# Designing a minibinder against a Hymenobacter STAS/SEC14 protein

The target is a STAS/SEC14 domain-containing protein from Hymenobacter.

Target sequence: MIPTPPLPLLQLTPRPDLGILMGRWGFQPGPAQLPAAYEELARVGLREKCCFWLQDIRRRTLNDPQTTQWLLTDFFPDMAAQLGARLCVAYLVGPDLHQQIVTGPAFAPIDSYTGQPFVVGFFGDEGEAISWLTAQQEAAHP

Starting binder sequence: GSPALREARRFARRIRRALRSGEMSEEEQERILFELIRRILRLARRYRRSRGEDKRDIFIALLILFPLARELSNEIKDPYIQRLLERLLRELLQ

Structure prediction before any mutation:
């Protein structure tokens, strides 16, 4: 049996034709690997000056509470400040993960982010995620 | 000393005390490593933008935190984090 090469934790693909930064997450890492992965995402986001992110986490499971709290209270606000613009993050999720997120204690609907420096949405379909990000781009630059 | 250096020393003392106790669970080790990596990454960003005395103090803070992160990554046996720390150190010293 020939072993299949492992997927990378995070593969980043800027899409300047769409104005988005795509991330494909290959597996669920240990929590200590998450700050490093998000730092790489931040580095590329700043280099590309891109505040519209599509993050495909269909191969991941639910974050631990420490990671969720860190993202919402530290990483996303800091990233928006560094970009000088509102950060829009669309997470592409599988059906089981989507159910766990929307029934979890940290879930907030998109409308609840009004007035905050970032917004997070969860989508089961890549086309819907891209359409939502496009609408956010149009709202930012009418 | 600067706030960055004082904070690094205080945090390092807490970690060393916890490691010496031998009472840290694997979950606690992972949580502490999460926090170490986060702080190292933030300090590294500030180092690149800093100058003079502030830059020196941030560098010393990094030298205090790197060995702790390396020790914990070895305890957890996490080669991804080990490689990350090597890359960050290399970038810091260029």

All structures and binding outcomes here are computed predictions, not laboratory measurements.

Round 1. With F34Y/R45P, predicted affinity falls. In the starting binder, both residues lie in helix 2: F34 rests against target A32, P35, Q66, T67 and W70, while R45 forms salt bridges with target E39 and D78. The variant cannot be placed reliably on the target. Proline removes a charge and tends to break helices, but the tyrosine's added hydroxyl could also contribute.

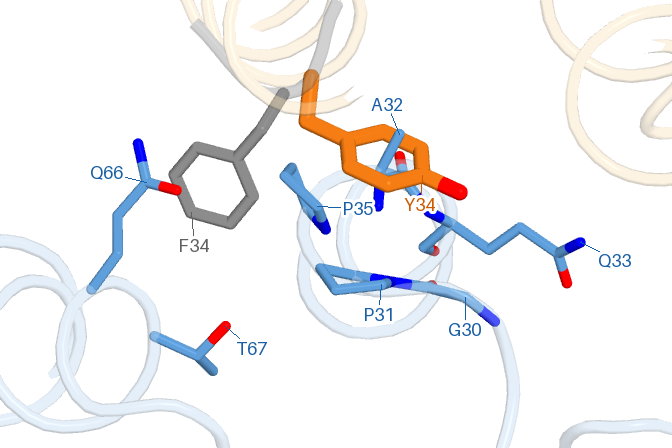
F34Y overlaid on the baseline pose near target A32, P35 and Q66, with the old side chain gray, the new one orange and target residues blue. In every panel, a dashed line is a polar contact in that particular model; the text goes by what most predictions agree on, which may be fewer bonds.

Round 2. E35G underperforms in silico. Binder E35 has no consistent contact with the target, yet the variant's binding mode becomes uncertain. Contacts do not explain this, though glycine's flexibility may loosen helix 2.

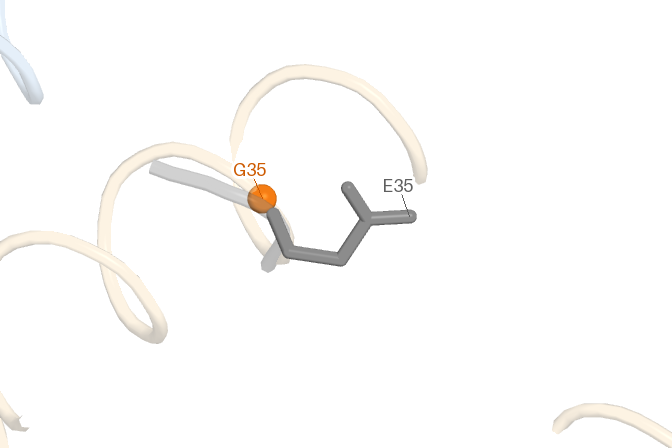
E35G overlaid on the baseline pose, with no target residue near enough to draw.

Round 3. L33E is computed to be unfavorable. The binder's leucine, in helix 2, sits against target A32, and with glutamate no dependable complex emerges. A charged group is probably a poor partner for alanine's methyl group.

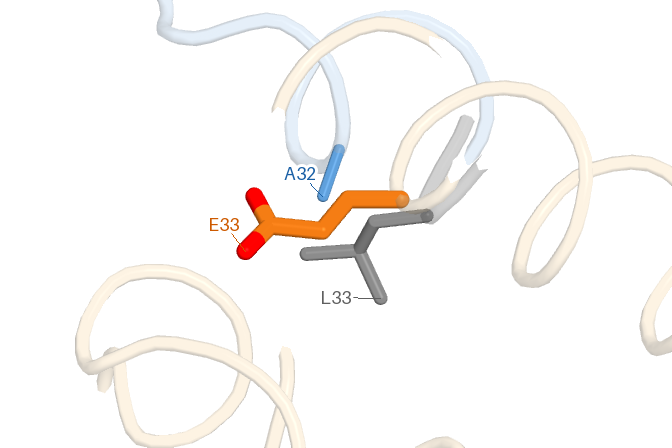
L33E beside target A32.

Round 4. R38M is predicted to diminish binding. Binder R38 lies against target W70 and pairs with target D74. Methionine cannot form that salt bridge, and in this background the model settles on no clear arrangement.

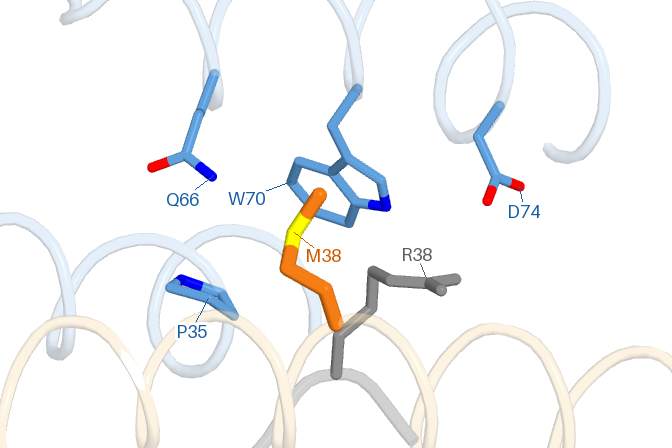
R38M with target P35, Q66, W70 and D74.

Round 5. Y80K is predicted to destabilize the complex. Y80, in binder helix 4, covers target L9 and Q33, whereas the lysine variant has no well-defined position on the target. A flexible, charged chain may be a poor substitute for the broad ring. The starting design remains the baseline.

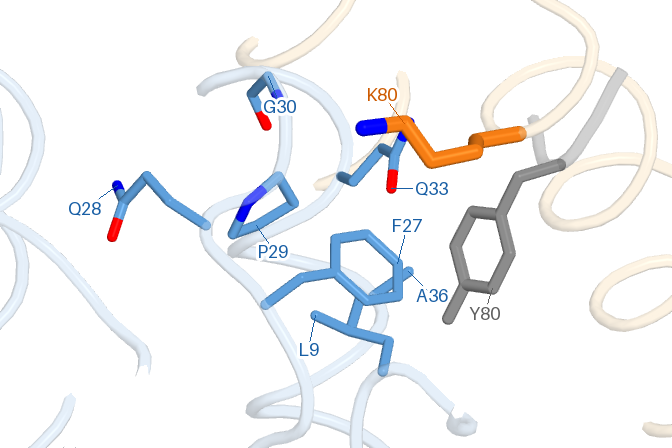
Y80K overlaid on the baseline pose near target L9, Q33 and A36.

Round 6. With F34A/R38M, predicted affinity rises sharply. Binder A34 touches just target P31 and A32, while M38 gives up the arginine's salt bridge and lies against P35, Q66, T67 and W70, all previously contacted by F34. Binder I37 also reaches target P35, and I81 reaches A32. Since R38M alone was unfavorable, a plausible reading is that shrinking residue 34 frees the patch for methionine, one helical turn away. F34A has not been tested alone, so the credit goes to the pair, which becomes the baseline.

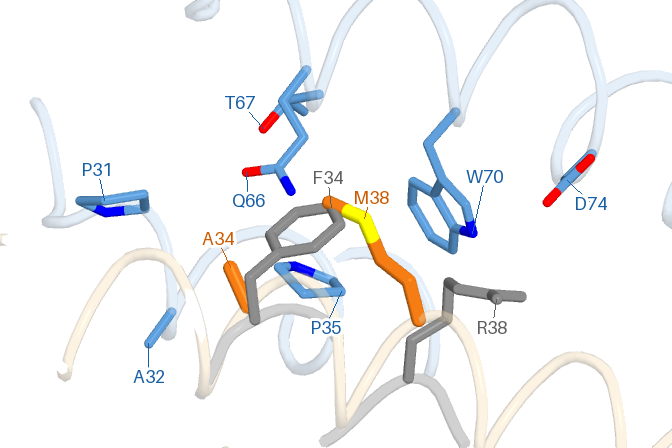
F34A/R38M with target P31, A32, P35, Q66, T67, W70 and D74.

Round 7. E30D outperforms the baseline in silico. In the baseline, this helix 2 glutamate leans on target P31. Aspartate instead nestles against G30 and A32 and accepts a hydrogen bond from the A32 backbone. Being one carbon shorter, it may hold its carboxylate at a better distance now that the interface has rearranged. E30D is carried forward.

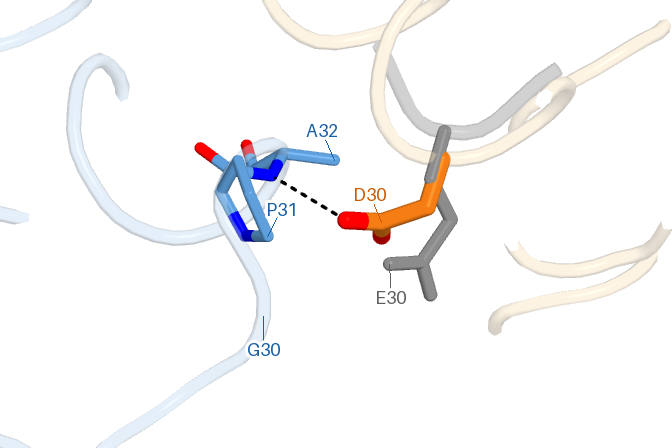
E30D beside target G30, P31 and A32.

Round 8. R31I/A34T is computed to be strongly unfavorable. Binder residue 31 only grazes target Q66, before and after. T34 adds contacts with target P35 and Q66 and a hydrogen bond to the A32 backbone, but binder D30 loses its own bond to that backbone. Threonine may be crowding out the aspartate, although the two mutations cannot be separated. Extra contacts at one position need not improve the whole interface.

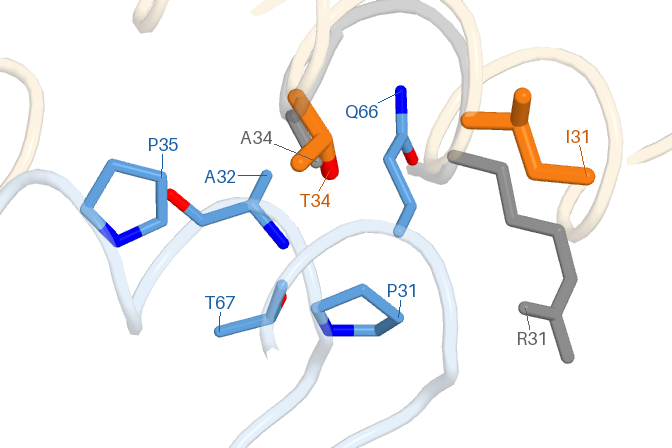
R31I/A34T with target P31, A32, P35, Q66 and T67.

Round 9. Predicted affinity falls with L88E. Binder L88, in helix 4, makes no lasting target contact, but glutamate puts a negative charge close to target E39. Repulsion is a likely cause. Binder R42 also loses its packing against target D74.

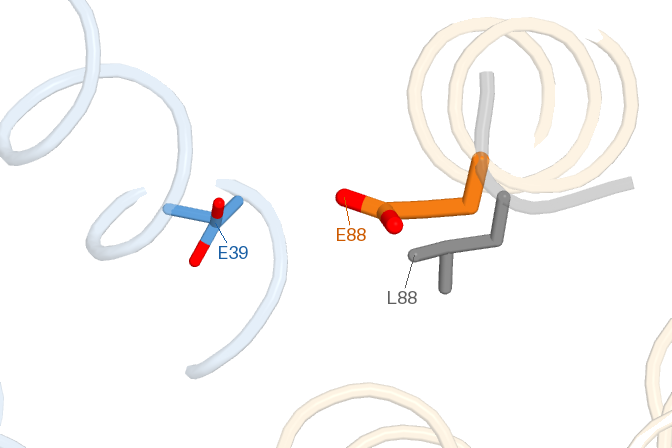
L88E near target E39.

Round 10. D30Y is predicted to diminish binding greatly. The binder's tyrosine still touches target A32, but loses the aspartate's backbone hydrogen bond and its contact with G30. Binder Y80 also shifts, meeting target Q33 and losing a hydrogen bond to the L10 backbone. The ring seems too bulky to do the small carboxylate's job.

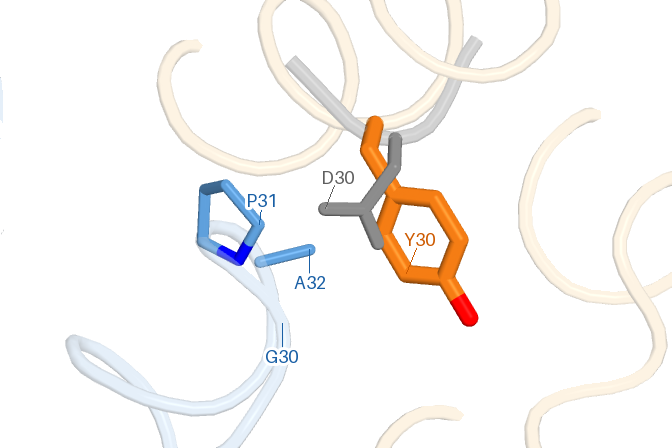
D30Y beside target G30, P31 and A32.

Round 11. I81W underperforms by a wide margin in silico. Binder I81, in helix 4, fits against target A32 and Q33, and tryptophan leaves the docking unresolved. There is probably too little room for its double ring.

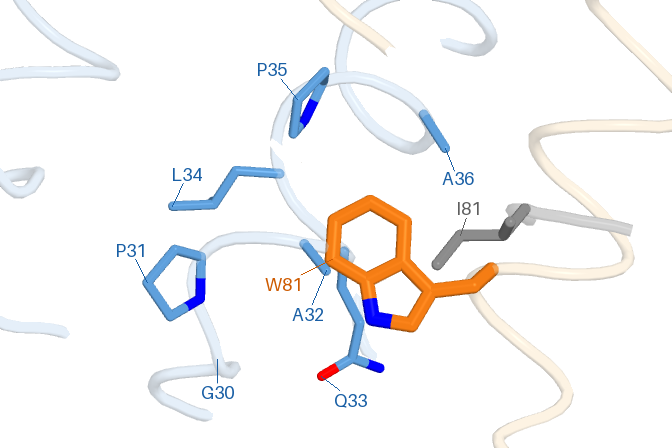
I81W overlaid on the baseline pose near target A32, Q33 and P35.

Round 12. D30G is predicted to destabilize the complex. Without a side chain, binder residue 30 loses its hydrogen bond and merely brushes target P31 and A32, while binder A34 loses contact with A32. The penalty is smaller than for tyrosine, which suggests that losing the bond is costly and adding bulk costs more.

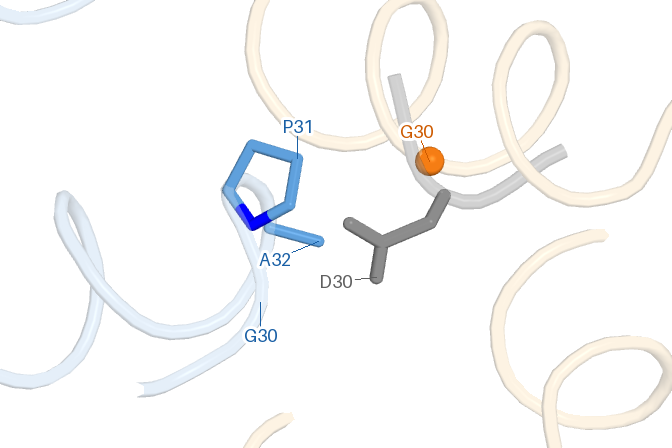
D30G beside target G30, P31 and A32.

Round 13. With L33I/A34L, predicted affinity falls steeply. In the baseline, both binder residues touch target A32, and A34 also touches P31. The variant yields no trustworthy binding geometry. Leucine may overfill the space at 34, in keeping with round 8, but the branching of isoleucine next to the backbone at 33 could matter too.

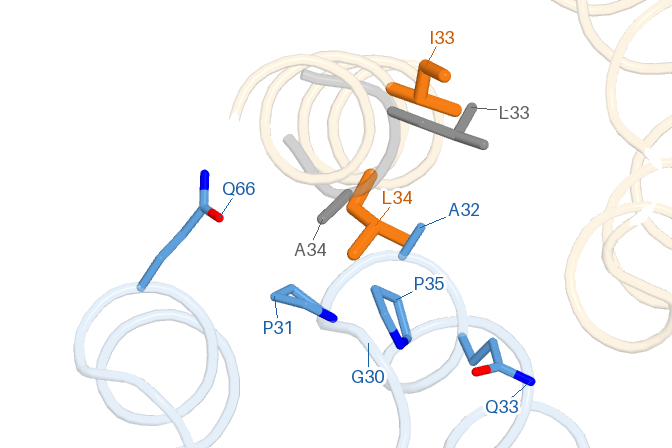
L33I/A34L overlaid on the baseline pose near target P31, A32 and P35.

Round 14. L84F is predicted to boost binding. This helix 4 residue contacts target A36 and E39 both before and after, so the ring may simply cover that surface more fully. Elsewhere, binder D30 gains contact with target P31, and E91 forms a salt bridge with R43. Binder Y80 meets target Q33 but loses its bond to the L10 backbone. L84F joins the baseline.

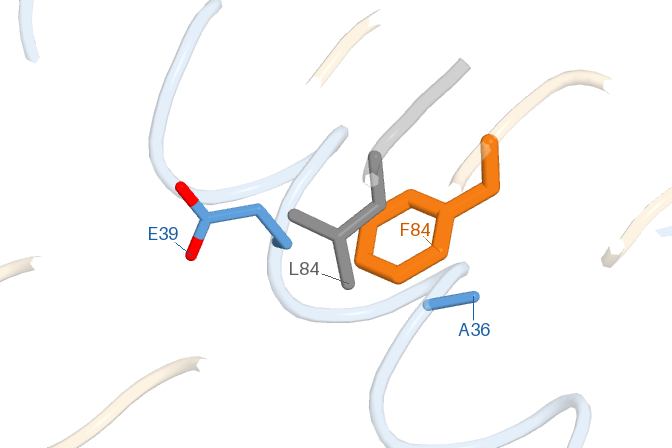
L84F against target A36 and E39.

Round 15. E35G leaves predicted affinity essentially unchanged. Either residue only skims target Q66. Two salt bridges disappear, binder R49 with target D78 and binder E91 with target R43, so neither appears essential. The same mutation was unfavorable in round 2, and the improved interface may now tolerate a more flexible helix. The baseline keeps E35.

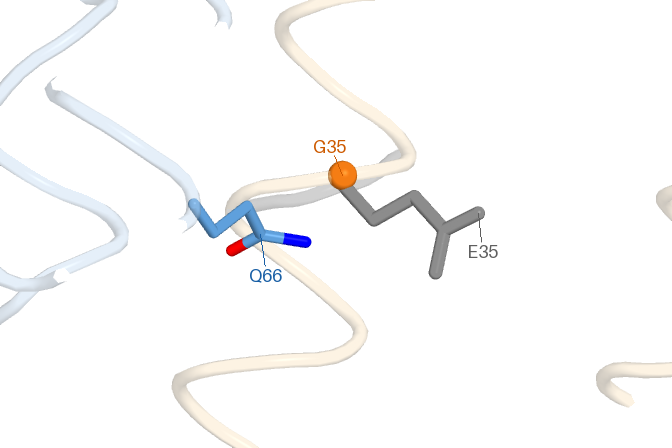
E35G near target Q66.

Round 16. R31M/E35G is computed to be about neutral. Where binder R31 hardly reached target Q66, M31 lies against P31, D64 and Q66, and its backbone forms a hydrogen bond to Q66. Residue 35 stays at the margin. Meanwhile, binder L41 loses contact with target W70 and Y80 with A37, perhaps offsetting the gains. Neither mutation is kept.

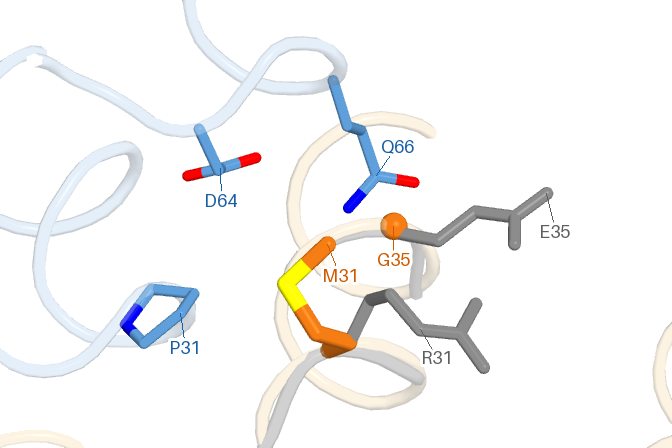
R31M/E35G with target P31, D64 and Q66.

Round 17. I37Y is predicted to destabilize the complex severely. The tyrosine, in binder helix 2, keeps isoleucine's contact with target P35 and adds A32. However, three contacts gained in round 14 disappear: binder D30 with target P31, Y80 with Q33, and E91 with R43. The larger side chain may push its neighbors out of position.

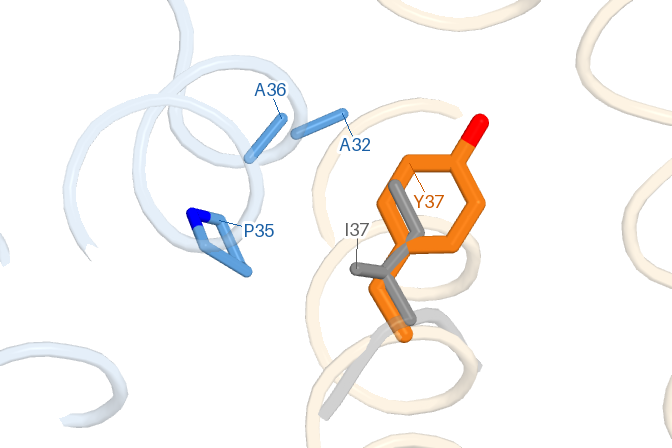
I37Y beside target A32, P35 and A36.

The best design overall is the round 14 baseline, carrying E30D/F34A/R38M/L84F. It far outperforms the starting binder in silico, and its interface is predicted with confidence.

Final binder sequence: GSPALREARRFARRIRRALRSGEMSEEEQDRILAELIMRILRLARRYRRSRGEDKRDIFIALLILFPLARELSNEIKDPYIQRFLERLLRELLQ

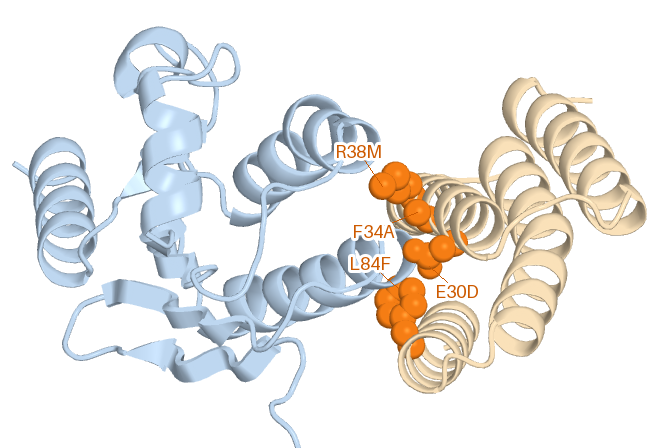
The final complex, with the target pale blue, the binder pale orange and side chains that differ from the start shown as orange spheres.

The predictions favor a close fit around target P31, A32 and P35. On binder helix 2, that means a short aspartate at 30 to hydrogen bond with the A32 backbone, and aliphatic residues at 33 and 37, here leucine and isoleucine. They also favor alanine at 34 together with methionine at 38, which covers target P35, Q66, T67 and W70 alongside binder L41.

On binder helix 4, the favored residues are tyrosine at 80 against target L9 and Q33, a compact isoleucine at 81, and phenylalanine at 84 over target A36 and E39. Charged pairs line the edge: binder R42 with target D74, R45 and R49 with target D78, R87 with target E40, and E91 with target R43. None of these binder residues was mutated alone, so their individual value is uncertain.

The predictions disfavor large rings at binder positions 30, 37 and 81, glycine at 30, glutamate at 33 or 88, and lysine at 80. Anything larger than alanine at 34 and proline at 45 are also suspect, though the evidence comes from double mutations. Positions 31 and 35 look more forgiving once the central contacts are in place.